The target is a bacterial YdhG-like domain-containing protein.

Target sequence: MAKTDFKSVDEYQDTFQGEKKERLQAIRQTIREAAPDAEEVISYQIPAYKHFGFLIYYSAAKNHISLSYPYSAALLAEFKTELSKYKMSKSALQLPDKEPLPLDLIKRIVQYRMKENELAAASKPSKK

Starting binder sequence: SELEQARRRLRIAERDFRNPEHAYILISILYELIEDLSDGDDEEAREVIRELERLVREIEREQ

Folding the sequences together gives this model.
Amino acid sequence: MAKTDFKSVDEYQDTFQGEKKERLQAIRQTIREAAPDAEEVISYQIPAYKHFGFLIYYSAAKNHISLSYPYSAALLAEFKTELSKYKMSKSALQLPDKEPLPLDLIKRIVQYRMKENELAAASKPSKK
Amino acid sequence: SELEQARRRLRIAERDFRNPEHAYILISILYELIEDLSDGDDEEAREVIRELERLVREIEREQ
Repeated sequence: MAKTDFKSVDEYQDTFQGEKKERLQAIRQTIREAAPDAEEVISYQIPAYKHFGFLIYYSAAKNHISLSYPYSAALLAEFKTELSKYKMSKSALQLPDKEPLPLDLIKRIVQYRMKENELAAASKPSKK
Repeated sequence: SELEQARRRLRIAERDFRNPEHAYILISILYELIEDLSDGDDEEAREVIRELERLVREIEREQ
């Protein structure tokens, strides 16, 4: 009945229409271009990406789209000036529907997250 | 409906809130649901908001 058990990001995106859908598609494309090797999945019934662990989530809310992760202090410091424009609610960077999408910022955050996950994976001990 | 979807997300959150990485994402999802439901004055929505707020407090206490 209600579509609340998504199995793919395509199914999630297909529940939206008009400009909201276009914005979700632009975010999806930006993430896929920044992280071409990441696995696209559904987690908590929202789009998520995996690259040596969970990379980032996004979701639609009534008046914004959220780009979510428990972002590190280092990441928040790196992007401090650019992030000051947006509301951060816990782990959700809120991108208002009435503002242009900051696609370059999204790309750079995803690239930073890619490096964080890769570094963490490379630092795991595997020696004899 | 928006309310039915919120209740479904609440059930998922209750299942998984003990995982530390999931806890931060769950808190974000729950706050956004509360924000969305608070936009109106629906009595049924206020009941769901109270359940969501209780769960958020429990998750935050466990962190």

All structures and outcomes here are computed rather than measured, with each change judged by how a prediction model scores the interface.

The first variant makes the change L26I in the binder's second helix, where Leu26 rests against the target's Tyr44. It is predicted to be neutral and is not kept. Ile26 still meets Tyr44, and although some contacts disappear elsewhere, the branching of this hydrophobic side chain seems to matter little.

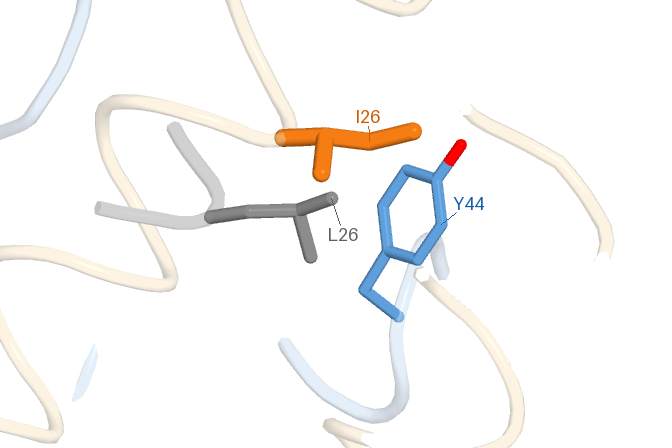
L26I beside the target's Tyr44, with the old side chain in gray, the new one in orange and target residues in blue. These views use one predicted model apiece and draw its polar contacts as dashes; the text counts only contacts that most of the models share.

L26W puts a large aromatic ring in place of the same leucine next to the target's Tyr44. By the score the two designs are about equal, so Leu26 stays. Trp26 also touches Tyr44, while the binder's first helix loses packing against the target's Thr4 and Tyr44. Extra bulk apparently fits without any net benefit.

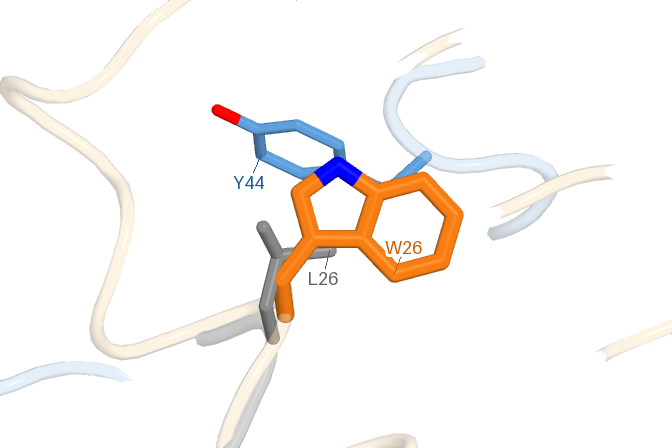
L26W beside the target's Tyr44.

R9E+Y31F alters the binder's Arg9, which grazes the target's Tyr44, Gln45 and Ile46, and its Tyr31, which lies against the target's Lys90. The variant is inferior by the score and is dropped. It yields no reliable binding pose, so contacts cannot tell us whether the reversed charge or the missing hydroxyl is responsible.

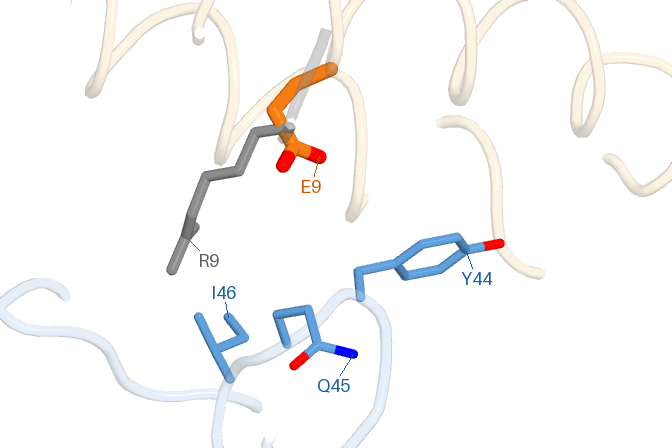
R9E with the target's Tyr44, Gln45 and Ile46.

R9Y replaces that loosely engaged first-helix arginine on its own. The modelled interaction gets stronger, making this the best design so far. Tyr9 forms a hydrogen bond to the backbone of the target's Tyr44, amid other gains and losses across the interface. A rigid ring probably positions a hydrogen-bonding group more steadily than flexible arginine does.

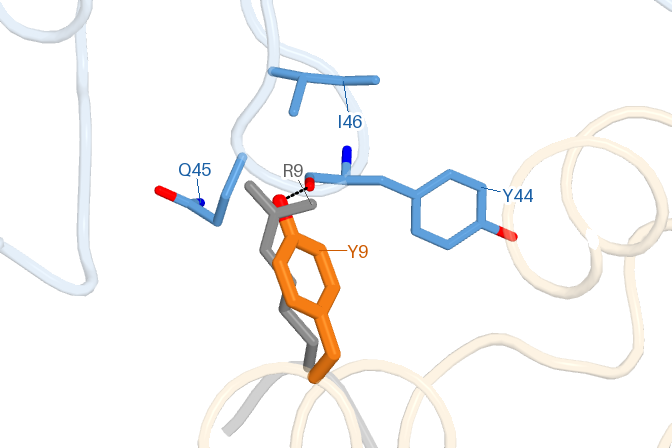
R9Y with the target's Tyr44, Gln45 and Ile46.

Next comes Y24H+E32D+L33F, all in the binder's second helix. Tyr24 leans on the target's Pro70, Glu32 hydrogen-bonds to the target's His64, Ser66 and Gln94, and Leu33 has no consistent partner on the target. The combination is far superior by the score, and all three changes are carried forward.

His24 stays on Pro70, and Phe33 makes no lasting target contact. Asp32 gives up Gln94 but keeps the bonds to His64 and Ser66 and now touches the target's Ala61. The shorter acid may let the helix sit more snugly, though the gain cannot be assigned to any one change.

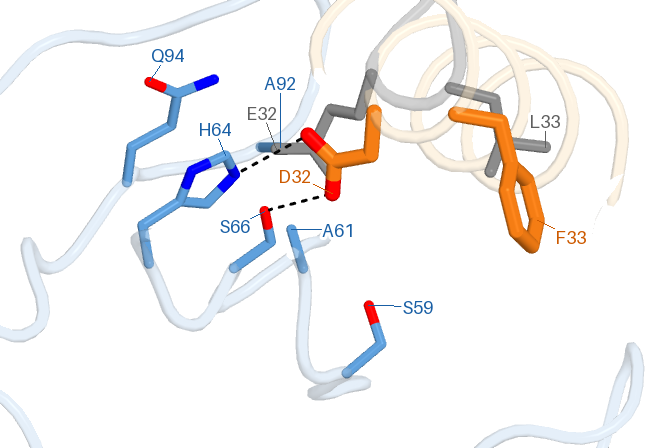
E32D+L33F with the target's Ala61, His64, Ser66 and Gln94.

E2D+E35M changes two salt-bridging binder residues: Glu2 pairs with the target's Lys62, and Glu35 with the target's Lys87 while also bonding to its Gln94. The predicted effect is neutral, and neither change is retained. In a shifted pose, Asp2 bonds to the Lys62 backbone and Met35 lies along the target's Lys87, Met88, Ser89 and Gln94. The new contacts may roughly repay the lost charge pairs.

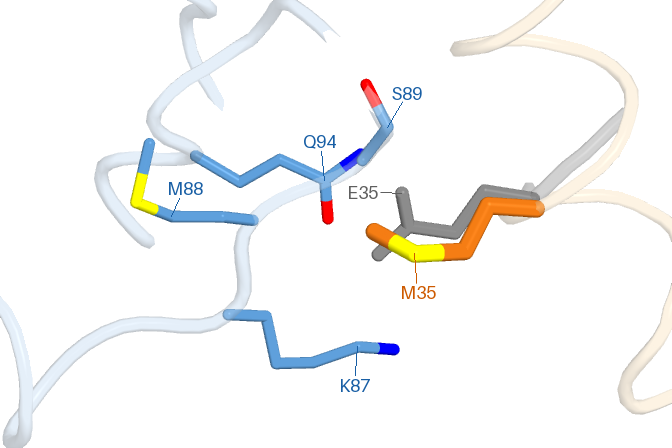
E35M with the target's Lys87, Met88, Ser89 and Gln94, the old binder overlaid on the new pose.

L26K+Y31E introduces charges where the binder's Leu26 and Tyr31 meet the target's Tyr44 and Lys90, respectively. The modelled interaction gets weaker, and the pair is set aside. Lys26 still reaches Tyr44, but Glu31 only brushes the target's Ser89 and Lys90, and the binder's Tyr9 loses its hydrogen bond. Lys90 may be better served by a ring along its hydrocarbon stem than by an acid at position 31, although either change could be at fault.

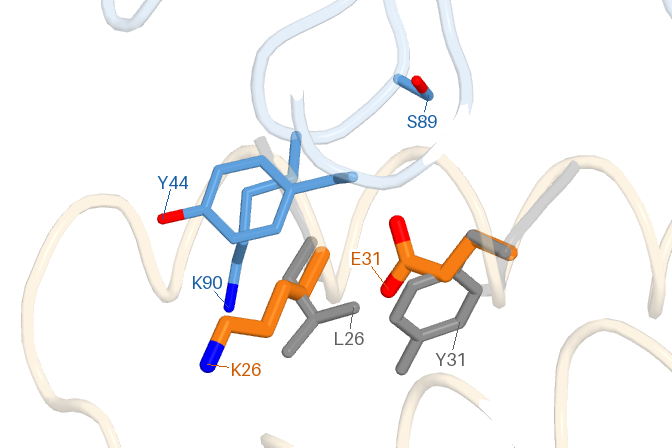
L26K+Y31E with the target's Tyr44, Ser89 and Lys90.

I25P acts on the second helix, where Ile25 nestles against the target's Tyr57, Ser68 and Tyr69. This change is predicted to be strongly deleterious, so Ile25 remains. Pro25 contacts the target's Tyr44 and Tyr57 but leaves Ser68 and Tyr69, and the binder's Ser28 loses its bond to the backbone of the target's Ser91. Proline has less reach and no backbone amide hydrogen, so it may disturb both packing and helix geometry.

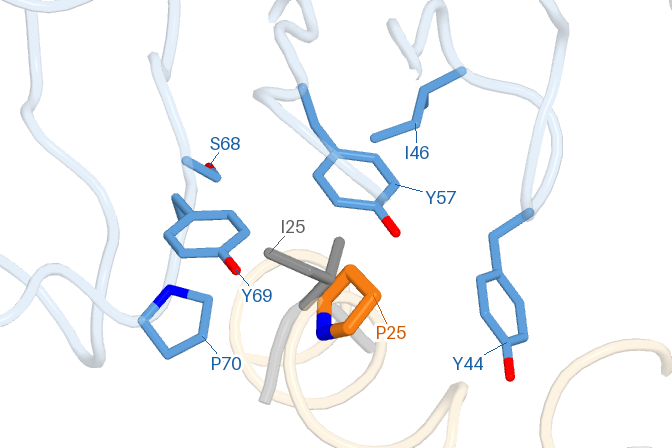
I25P with the target's Tyr44, Tyr57, Ser68 and Tyr69.

In the loop between the binder's first two helices, H22L replaces a histidine that touches the target's Tyr44 and Phe54. The result is inferior by the score to the best design so far and is not adopted. Leu22 keeps both partners and adds the target's Tyr57, so the contacts do not explain the decline.

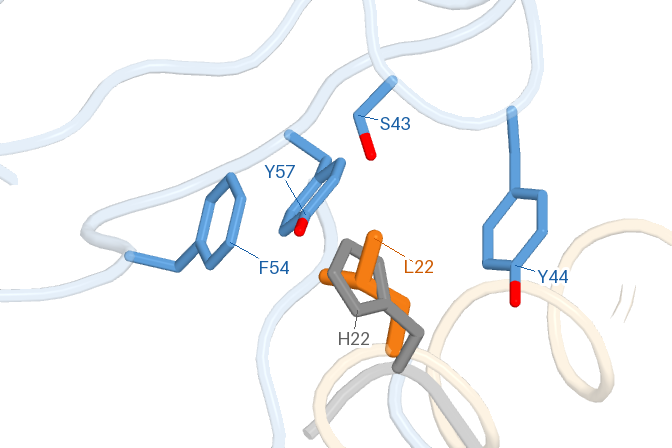
H22L with the target's Tyr44, Phe54 and Tyr57.

I12A+E60L trims Ile12, which sits against the target's Gln45 from the first helix, and removes the charge of third-helix Glu60, at the fringe of the target's Lys90. The modelled interaction gets much weaker, and both changes are discarded. The pose moves, leaving Ala12 on the target's Tyr44 and Leu60 without a stable contact. The binder's Glu2 salt bridge and Tyr9 hydrogen bond both vanish. Ile12 may help seat the first helix, but its role is not isolated here.

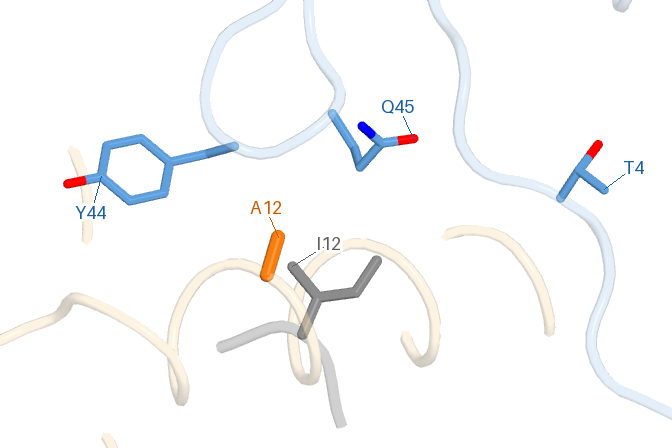
I12A with the target's Thr4, Tyr44 and Gln45.

Q5I+I25V+S28M spans two binder helices. Gln5 skims the target's Thr4, Ile25 fits against the target's Tyr57, Ser68 and Tyr69, and Ser28 bonds to the backbone of the target's Ser91. By the score this variant is far inferior, and it goes no further.

Ile5 finds the target's Ala2, Val25 trades Ser68 and Tyr69 for the target's Tyr44, and Met28 touches Ser68 and Ser91 without the hydrogen bond. Reduced reach at position 25 and the missing hydroxyl at 28 are both plausible causes.

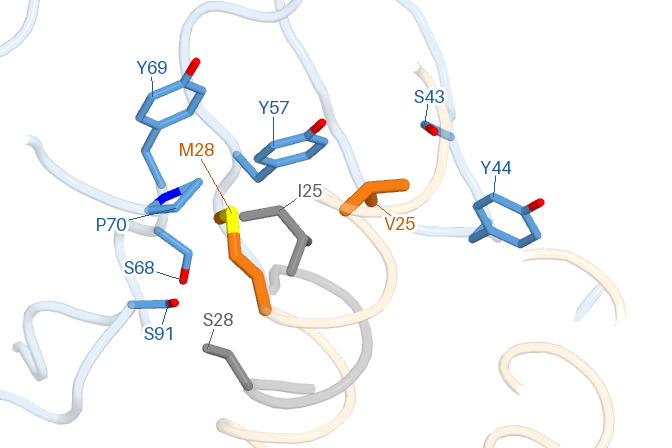
I25V+S28M with the target's Tyr44, Tyr57, Ser68, Tyr69 and Ser91.

R8A shortens a first-helix arginine that rests on the target's Thr4. It is predicted to be beneficial and joins the best design so far. Ala8 hardly reaches the target's Ala2 and Thr4, but the binder's Phe17 now settles against the target's Tyr44. Removing a long, charged side chain may allow a better fit farther along the binder.

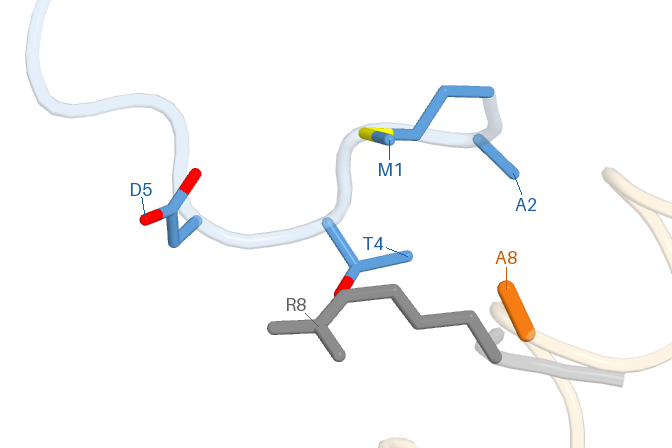
R8A with the target's Met1, Ala2, Thr4 and Asp5.

H22L+A23P changes the binder's His22, now resting on the target's Phe54, along with Ala23, which begins the second helix and scarcely contacts the target's Tyr44. The modelled interaction gets stronger, and both changes are kept.

Leu22 lies against the target's Phe54 and Tyr57, and its backbone hydrogen-bonds to Tyr44. Pro23 has no persistent target contact, but proline often suits the start of a helix and may stiffen this turn so that the leucine is well placed. Since H22L alone was predicted to be deleterious, the difference probably comes from Pro23, the intervening R8A, or both.

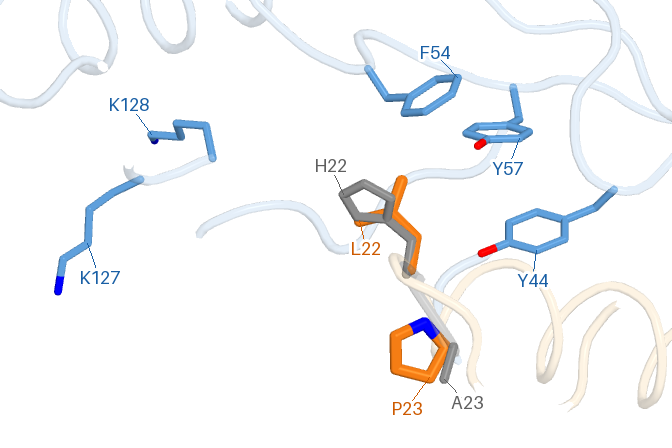
H22L+A23P with the target's Tyr44, Phe54 and Tyr57.

Y9M+D36E alters two binder residues that bond to the target's backbone: Tyr9 at Tyr44, and Asp36 at Lys62. Asp36 also fits against the target's Ala61 and Lys62. The pair is predicted to be highly deleterious and is rejected. Met9 loses the hydrogen bond and nearly all contact with Tyr44, while Glu36 holds on to Lys62 but leaves Ala61. Losing the tyrosine is a likely cause, given the gain from R9Y, though the longer acid may contribute.

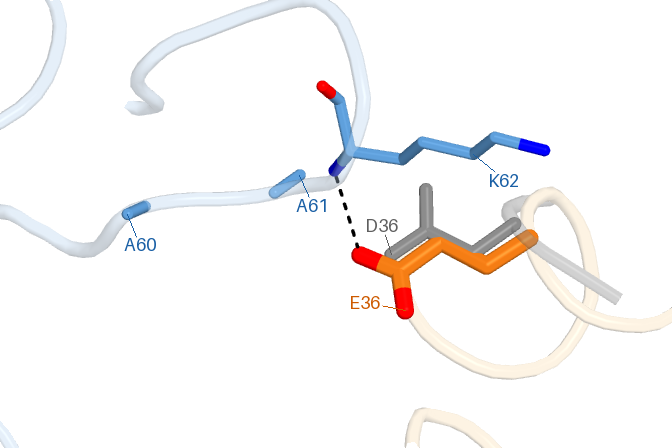
D36E with the target's Ala60, Ala61 and Lys62.

E21R reverses the charge of a binder loop residue whose backbone bonds to the target's Tyr44. The modelled interaction is essentially unchanged, so Glu21 stays. Arg21 makes the same bond, and a contact made through the main chain presumably depends little on the side chain's charge.

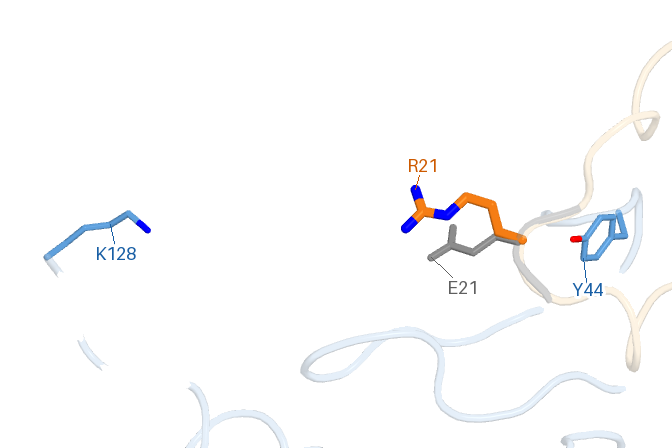
E21R with the target's Tyr44 and Lys128.

I25W enlarges the binder's Ile25, by now surrounded by the target's Tyr44, Tyr57, Ser68, Tyr69 and Pro70. Tryptophan is far inferior by the score and is not taken up. Trp25 touches and hydrogen-bonds to Tyr57 but loses the other partners, and the binder's Phe17 and Pro20 come away from Tyr44. The ring is probably too large for this hollow and displaces the neighboring loop.

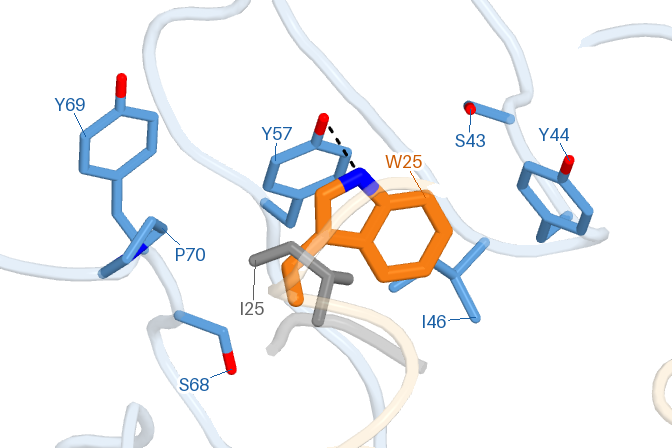
I25W with the target's Tyr44, Tyr57, Ser68, Tyr69 and Pro70.

I25H+Y31E puts a polar ring in place of that same enclosed isoleucine, and an acid in place of the tyrosine on the target's Lys90. The modelled interaction becomes far weaker, leaving the best design so far unaltered.

His25 bonds to the target's Tyr57 and touches its Ser43, Tyr44 and Ile46, abandoning Ser68, Tyr69 and Pro70. Glu31 again makes only glancing contact, and the binder's loop loses several contacts with Tyr44. The two effects cannot be separated, but as with Trp25, a new hydrogen bond does not appear to make up for lost packing.

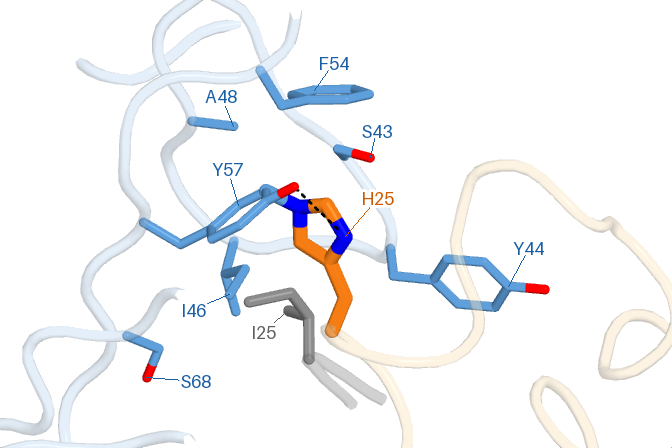
I25H with the target's Ser43, Tyr44, Ile46, Tyr57 and Ser68.

The best design overall carries R8A+R9Y+H22L+A23P+Y24H+E32D+L33F. It is far superior to the starting binder by the score, and its interface is predicted with confidence.

Final binder sequence: SELEQARAYLRIAERDFRNPELPHILISILYDFIEDLSDGDDEEAREVIRELERLVREIEREQ

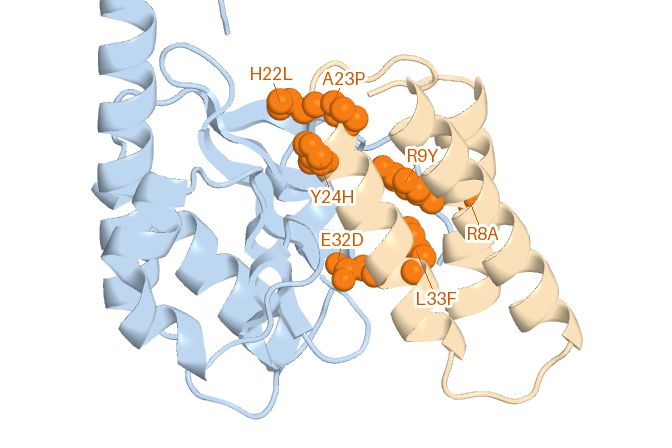
The whole final complex, with the target in pale blue, the binder in pale orange and side chains that differ from the start as orange spheres.

For this target, the predictions favor a medium-sized, branched hydrophobic side chain at binder position 25, where isoleucine fits among the target's Tyr44, Tyr57, Ser68, Tyr69 and Pro70. Nearby, they favor tyrosine at 9 to bond with the backbone of the target's Tyr44, a small residue at 8, and probably a substantial hydrophobic one at 12. Leucine at 22 suits the target's Phe54 and Tyr57 in a binder that also has Pro23 and Ala8.

Along the second helix, the preferred design has histidine at 24 on the target's Pro70, serine at 28 for the backbone of its Ser91, and tyrosine at 31 against its Lys90. Short acids at 32 and 36 engage the target's His64 and Ser66 and its Lys62 backbone, while acids at 2, 35 and 39 pair with target lysines. Binder positions 21 and 26 appear more tolerant, as do 2 and 35 when changed together.

The predictions argue most clearly against proline or tryptophan at 25. On the less direct evidence of combined changes, they also discourage valine or histidine there, shrinking the binder's Ile12, placing an acid at 31, and giving up the hydroxyls at 9 and 28 that bond to the target's backbone.